A tryptophan sits in a loop of the target, a MepB family protein from the Chryseobacterium group, with acidic residues to one side of the site and basic ones to the other. The starting design, an 85-residue minibinder, lays its first helix across this surface.

Target sequence: MKIEILNRLEKEVFEKIGYKISDLEQDNECEEYLGYNFRVKDFNIKFRKAKVTPKKVGQFVTLWKRNPQGETEAFNTNDDFDFYIIASESENRFGIFLFPKLALVKNKILSTENAEGKRGFRLYPVWDLPTNKQAEKTKLWQSEFFVNFADSKDKILNQINRIFDFK

Starting design: DEDDEEDEVLARYAIAFQIARQENGNRQEAALQVARALKRQVLNARTPRERRIYQGALESFVELAISFGGDPDLERQAREILAEQ

Predicted structure:
Amino acid sequence: MKIEILNRLEKEVFEKIGYKISDLEQDNECEEYLGYNFRVKDFNIKFRKAKVTPKKVGQFVTLWKRNPQGETEAFNTNDDFDFYIIASESENRFGIFLFPKLALVKNKILSTENAEGKRGFRLYPVWDLPTNKQAEKTKLWQSEFFVNFADSKDKILNQINRIFDFK
Amino acid sequence: DEDDEEDEVLARYAIAFQIARQENGNRQEAALQVARALKRQVLNARTPRERRIYQGALESFVELAISFGGDPDLERQAREILAEQ
Repeated sequence: MKIEILNRLEKEVFEKIGYKISDLEQDNECEEYLGYNFRVKDFNIKFRKAKVTPKKVGQFVTLWKRNPQGETEAFNTNDDFDFYIIASESENRFGIFLFPKLALVKNKILSTENAEGKRGFRLYPVWDLPTNKQAEKTKLWQSEFFVNFADSKDKILNQINRIFDFK
Repeated sequence: DEDDEEDEVLARYAIAFQIARQENGNRQEAALQVARALKRQVLNARTPRERRIYQGALESFVELAISFGGDPDLERQAREILAEQ
């Protein structure tokens, strides 16, 4: 069975810039967030679908792995991936966050030598309007990497290409 | 900061839910297991801030347990967890 969100991304975005999803593997430990790993444009992608949180503005996602002792931990800067893609859906609205690894490091999502990252974090797609200062800062940096599927196809593709060129 | 603390609590219990579901294969029972653990944290909270954070997570997992449906007795148990003093 194919995953409908991934089919949508492939058909509406990746194929239009000359790429396909390849090496698709389910991440069994992140099933509740539709965890998959795949390649596109020679990039390694960790894919999730965020969940709406009913009592608090925004959505939530987990991304984590197990260490050799079986304990859960955040992904780190040395793990073999280039981007997170986090799908965000609410009622009739859909978009994705395309986070390059460096943005995840800068914003303390990934573990580094000196600091533990986050096994889960909150997301603010364009339609979620937080009112406190910390959430507004979070939305600000996340919005640089958000692709709103209500935009025109040209705008979507330009944003995707811009983010893929991000170092 | 309170948002970072809330995110860490929510991540911890979201992971616990995923593990519990994998172990027993029943999402409603896994959500209830997590809700019961969160209730203990609410009752044991030492500050109003801690209580607020755990209460928010508890409400999320009770709603999750109810949303899966299927078993009216498990739905009743979820509602009882919220009401417990």

Every structure and binding effect here is a computed estimate that experiments would have to confirm. All swaps are in the binder, each made on the best design so far and judged against it.

## Candidate 1: D4H/Q22R

The thing to know about D4H/Q22R is that it is predicted to strengthen the interaction. On the first helix, Q22 only grazes the target's N28 and E29, whereas arginine lies against them and hydrogen-bonds to the N28 backbone. H4 gives up the aspartate's salt bridge to target K118. A long cation beside an acidic loop is the likelier benefit, though neither swap is tested alone. Both carry forward.

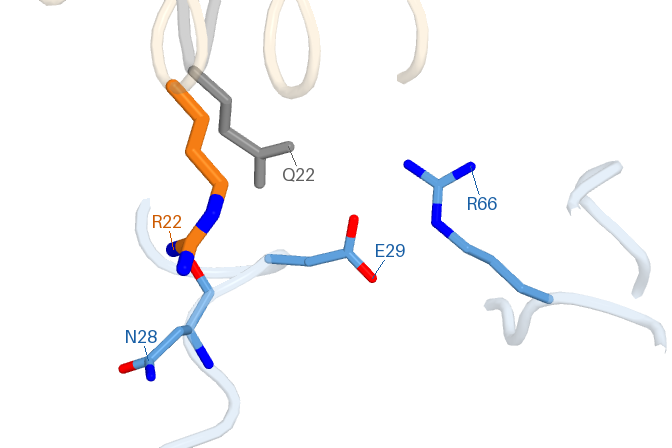
Q22R beside target N28, E29 and R66, with the old side chain gray, the new one orange and target residues blue. Dashes in these pictures mark polar contacts in a single prediction; the discussion ignores those that don't recur across predictions.

## Candidate 2: D3E

Honestly, the D3E mutant looks like a step backward in the model. Near the start of the helix, D3 pairs with target K56 and hydrogen-bonds to N132. Glutamate reaches the target's Q134 and T138 instead, and binder D7 trades target R122 for K118. The charge is unchanged, so the shorter reach probably suits this spot.

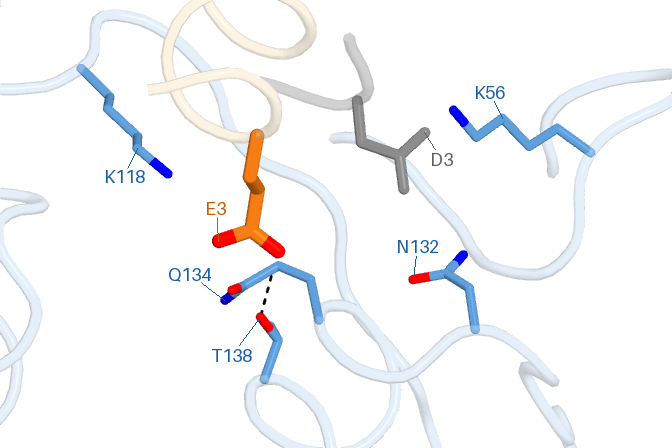
D3E with target K56, K118, N132, Q134 and T138.

## Candidate 3: A11D/R21S

What A11D/R21S produces is much weaker predicted binding. A11 nestles against target F60 and G120, where an aspartate makes only glancing contact. Further along the helix, serine cannot replace R21's salt bridges to target E31 and E32. Putting charge into a snug nonpolar spot and removing a well-paired cation could both be costly.

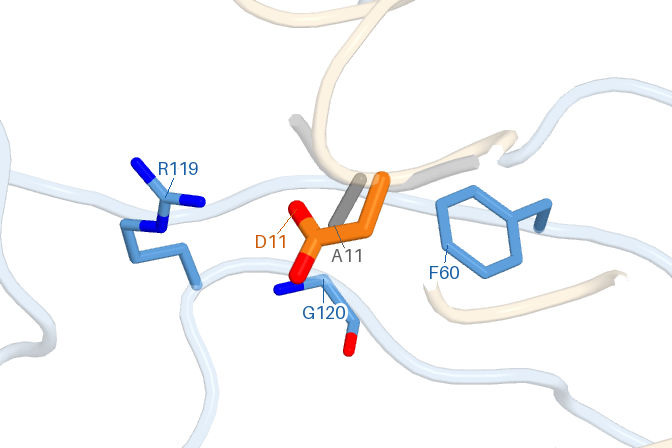
A11D with target F60, R119 and G120.

## Candidate 4: E6A/F17L

The thing to know about E6A/F17L is that it sharply weakens the modelled interaction. Alanine loses E6's salt bridge to target K56, and leucine fails to stay on target E32, where the F17 ring rests. Each swap removes a contact from the first helix, so I can't apportion the damage.

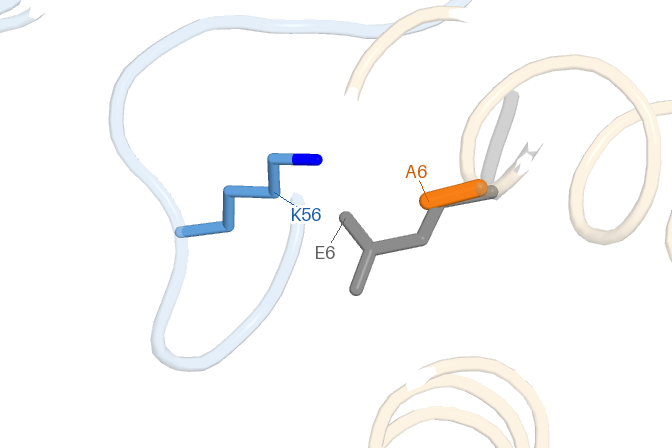
E6A with target K56.

## Candidate 5: D7P/F17W

Honestly, D7P/F17W looks like a big step backward for predicted binding. D7 lies on target F60 and pairs with R122; proline still touches that arginine, but has no charge and may distort the helix. W17 makes no lasting contact with the target, so a larger ring is no guarantee of holding E32. Either swap could be responsible.

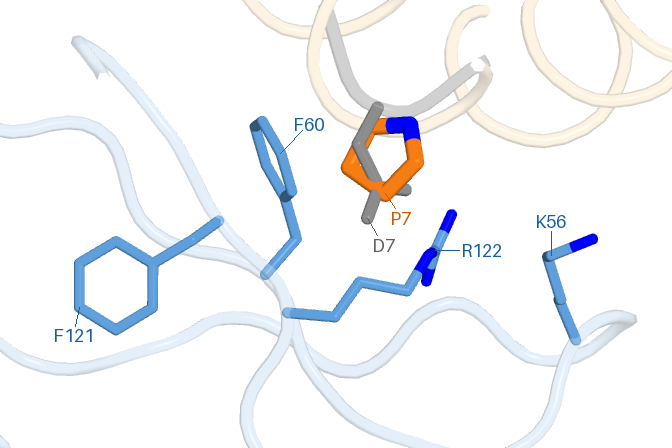
D7P with target K56, F60, F121 and R122.

## Candidate 6: R21E

What R21E produces is weaker computed binding. The glutamate still lies against target E32, but the arginine's salt bridges to E31 and E32 give way to acid facing acid. With no other contacts changing, this is good evidence that the loop prefers a positive partner here.

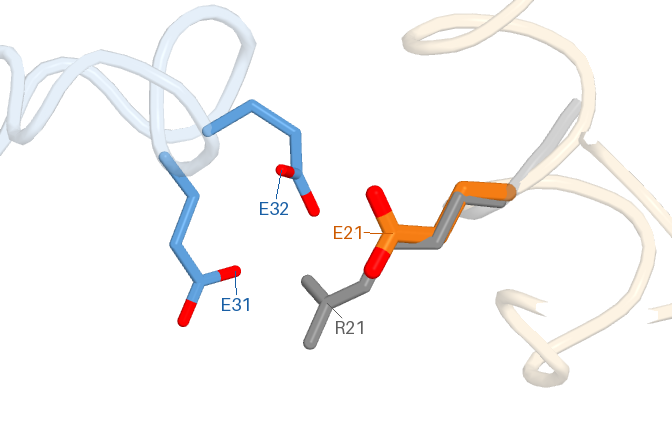
R21E with target E31 and E32.

## Candidate 7: F17Y/R21K

The thing to know about F17Y/R21K is that it leaves the predicted interaction about where it was. Tyrosine rests on target E32 as phenylalanine does, and lysine keeps the E32 salt bridge while losing the one to E31. Preserving the ring and the charge seems sufficient, but with no gain, neither swap is kept.

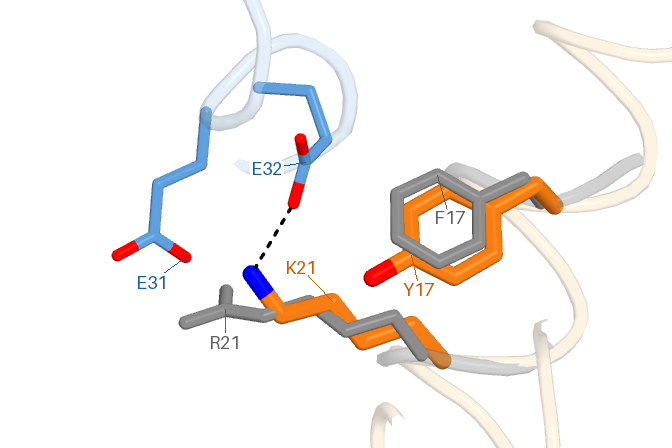
F17Y and R21K with target E31 and E32.

## Candidate 8: Q18N

Honestly, the Q18N mutant looks like a major setback in the model. Q18 reaches from the first helix to lie against target E32 and Y33 and hydrogen-bond to T62. Asparagine, one methylene shorter, loses all that and finds the target's E29 backbone instead. The amide is the same, so length is probably the issue.

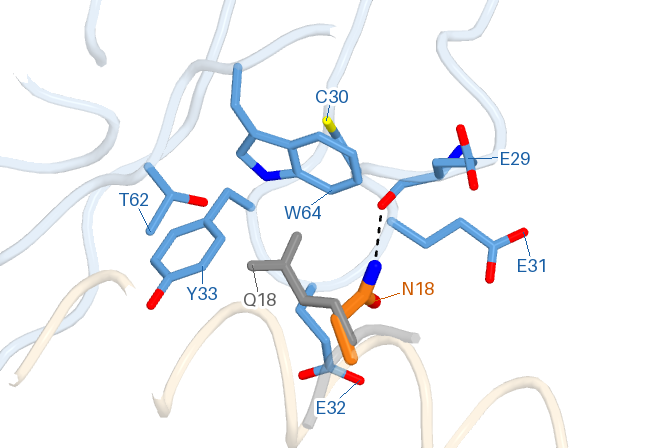
Q18N with target E29 through Y33, T62 and W64.

## Candidate 9: Q18E

What Q18E produces is essentially unaltered predicted binding. Glutamate gives up the glutamine's contacts with target Y33 and T62, but settles against the acidic loop, hydrogen-bonding to the backbone of C30, E31 and E32. Those bonds may offset placing an acid among acids. Length appears to matter more than charge here, and Q18 stays.

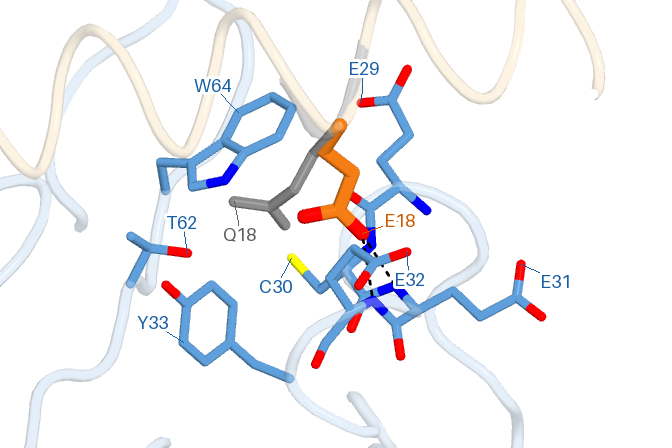
Q18E with target E29 through Y33, T62 and W64.

## Candidate 10: D1N/I19Y

The thing to know about D1N/I19Y is that it greatly weakens the computed interaction. At the binder's tip, either residue just brushes target Q134. I19 lightly touches target W64, R66 and T72, while tyrosine leans on R66 and hydrogen-bonds to it. Elsewhere, binder D3, D7 and A11 lose target N132, R122 and G120, respectively. I suspect the bulky ring shifts the helix, though D1N could contribute.

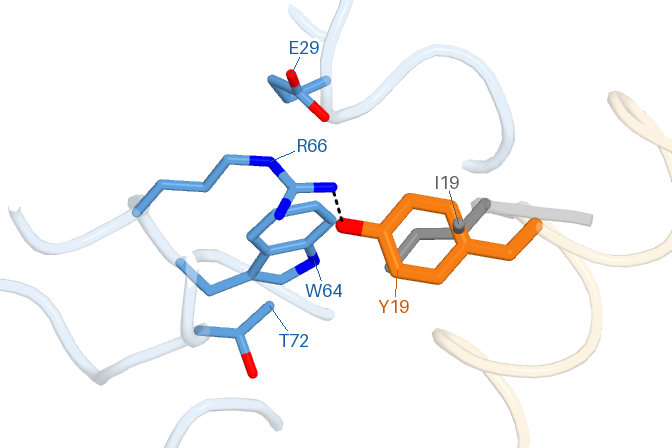
I19Y with target E29, W64, R66 and T72.

## Candidate 11: I19L

Honestly, even I19L looks like a large step backward in the prediction. Leucine grazes only target R66, leaving W64 and T72, and far along the helix, binder D3 loses target K56 and N132. Isoleucine's light contacts hardly explain so large an effect. Perhaps its particular shape helps seat the whole helix.

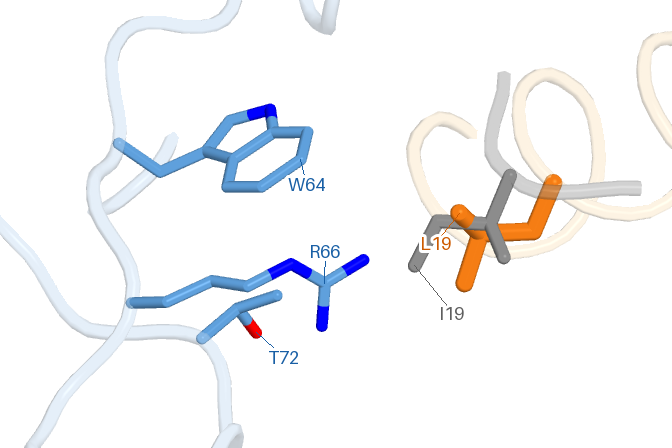
I19L with target W64, R66 and T72.

## Candidate 12: F17R

What F17R produces is far weaker modelled binding. Arginine forms a salt bridge with target E32, but replaces the ring's packing and brings positive charge close to target K51. Binder I15 also slips off target T62. My reading is that this position, between opposite charges, suits a neutral ring better than a cation.

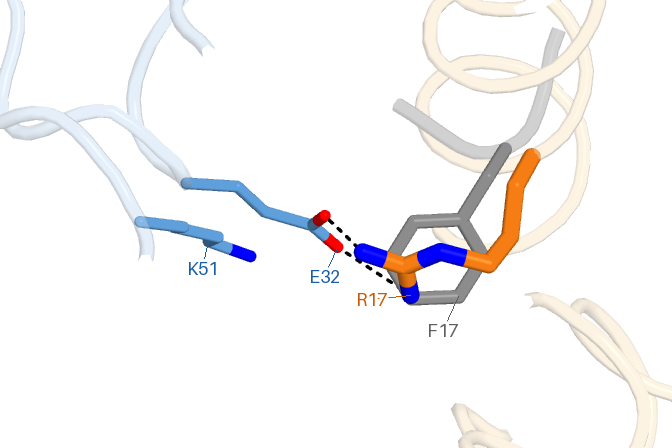
F17R with target E32 and K51.

## Candidate 13: H4E/I15V

The thing to know about H4E/I15V is that it strengthens the predicted interaction. In mid-helix, valine keeps isoleucine's hold on target W64 and T72 but lets go of T62 and R119. Position 4 only skims target K118 before and after, while binder D3 and D7 gain contacts with target K56. A smaller side chain may let the helix settle, or extra acid may suit this basic patch. The effects can't be separated, and both swaps carry forward.

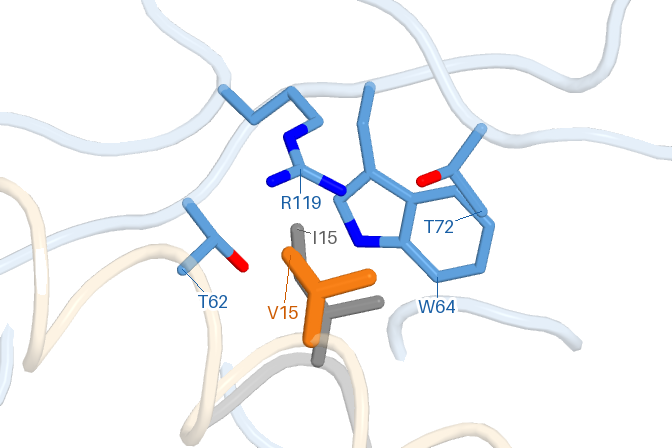
I15V with target T62, W64, T72 and R119.

## Candidate 14: R21K/Q41E

Honestly, the R21K/Q41E mutant looks like a wash in the model. Lysine reproduces arginine's salt bridges to target E31 and E32, again suggesting that either cation will serve. Position 41, on the second helix, has no persistent target contact as glutamine or glutamate. Neither swap is kept.

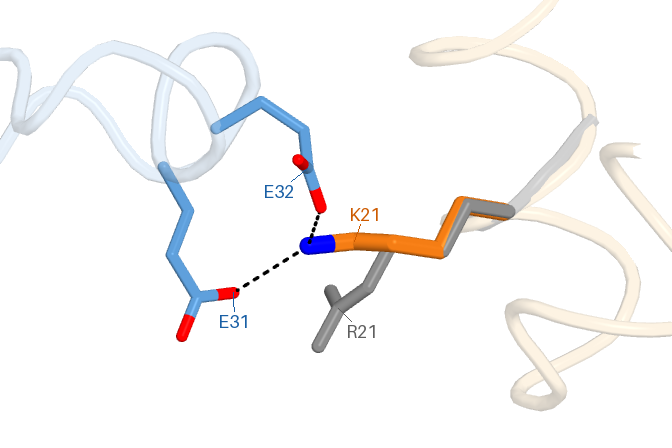
R21K with target E31 and E32.

## Candidate 15: A14V/R21K

What A14V/R21K produces is little change in predicted binding. On the first helix, valine fills out against target Y33 and T62, which alanine scarcely reaches. Lysine holds target E32 but not E31, and binder E59 loses its salt bridge to target K55. There seems to be room for valine without any net reward, so both swaps are dropped.

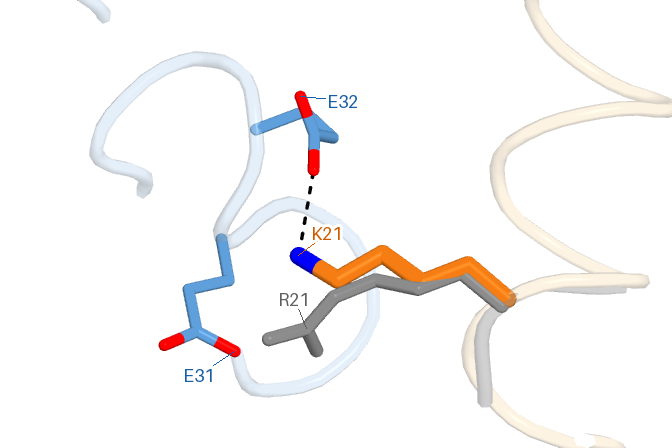
R21K with target E31 and E32.

## Candidate 16: F17Y/I19T

The thing to know about F17Y/I19T is that it weakens the computed interaction considerably. Y17 still rests on target E32, but threonine loses isoleucine's light touch on target W64 and T72, merely brushing R66. Binder R27 also loses its salt bridge to E32. Since tyrosine was tolerated earlier, suspicion falls on I19T, which keeps the branching but is smaller and more polar.

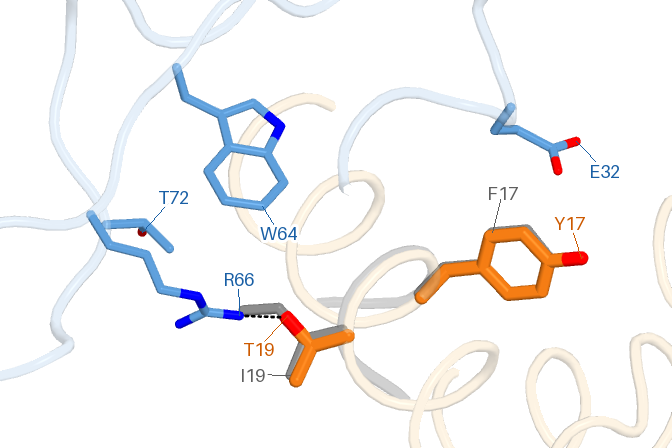
F17Y and I19T with target E32, W64, R66 and T72.

## Candidate 17: A35I

Honestly, the A35I mutant looks like an improvement in predicted binding. Neither residue at this second-helix position makes sustained contact with the target. Yet binder E6 now leans on target K56, V15 reaches T62, and Q18 hydrogen-bonds to E32 instead of packing against it. Binder A11 loses target F60, and binder E63 its salt bridge to target K55. Isoleucine may adjust how the binder's helices sit together, but the contacts don't establish that. The swap is kept.

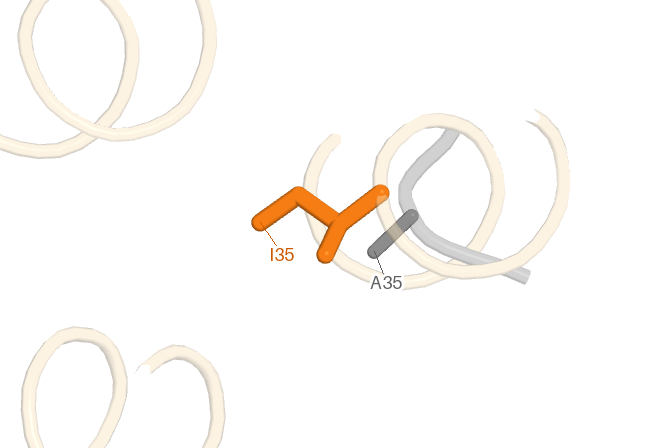
A35I, with no target residue near enough to be drawn.

## The overall best

Candidate 17 is the best design, carrying D4E/I15V/Q22R/A35I relative to the start. It is predicted to bind far better than the starting design, with a confidently modelled interface.

Final design: DEDEEEDEVLARYAVAFQIARRENGNRQEAALQVIRALKRQVLNARTPRERRIYQGALESFVELAISFGGDPDLERQAREILAEQ

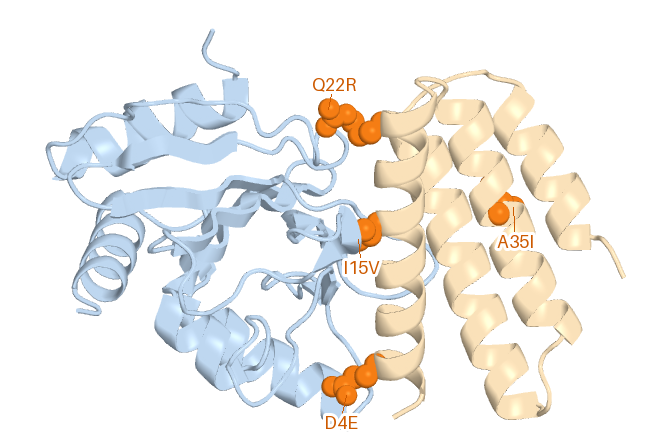
The whole final complex, with the target pale blue, the binder pale orange and side chains that differ from the start as orange spheres.

The predictions favor a first helix that mirrors the target's charges. Its beginning should be acidic, with a short aspartate at binder position 3 for target K56 and N132, and acids at 6 and 7 for K56 and R122. Its far end should be basic, with arginine or lysine at 21 for target E31 and E32, and probably arginine at 22 for N28 and E29. Binder R27 adds to the hold on E32.

In between, the models favor close fit: binder L10 on target F60, a small A11 at G120, and V15 and I19 against W64 and T72. Position 17 prefers phenylalanine or tyrosine over target E32, and position 18 a polar side chain of glutamine's length. Behind these, isoleucine at 35 seems to help indirectly, while the third helix's E63, L64 and F68 together cover the target's K51 to K55 loop and E32 and Y33, an arrangement no swap tests.

The predictions argue against lengthening position 3, shortening 18, placing a cation at 17 or an acid at 21, and replacing I19. Proline at 7, charge at 11, alanine at 6 and leucine or tryptophan at 17 also look risky, though each appears only alongside another swap.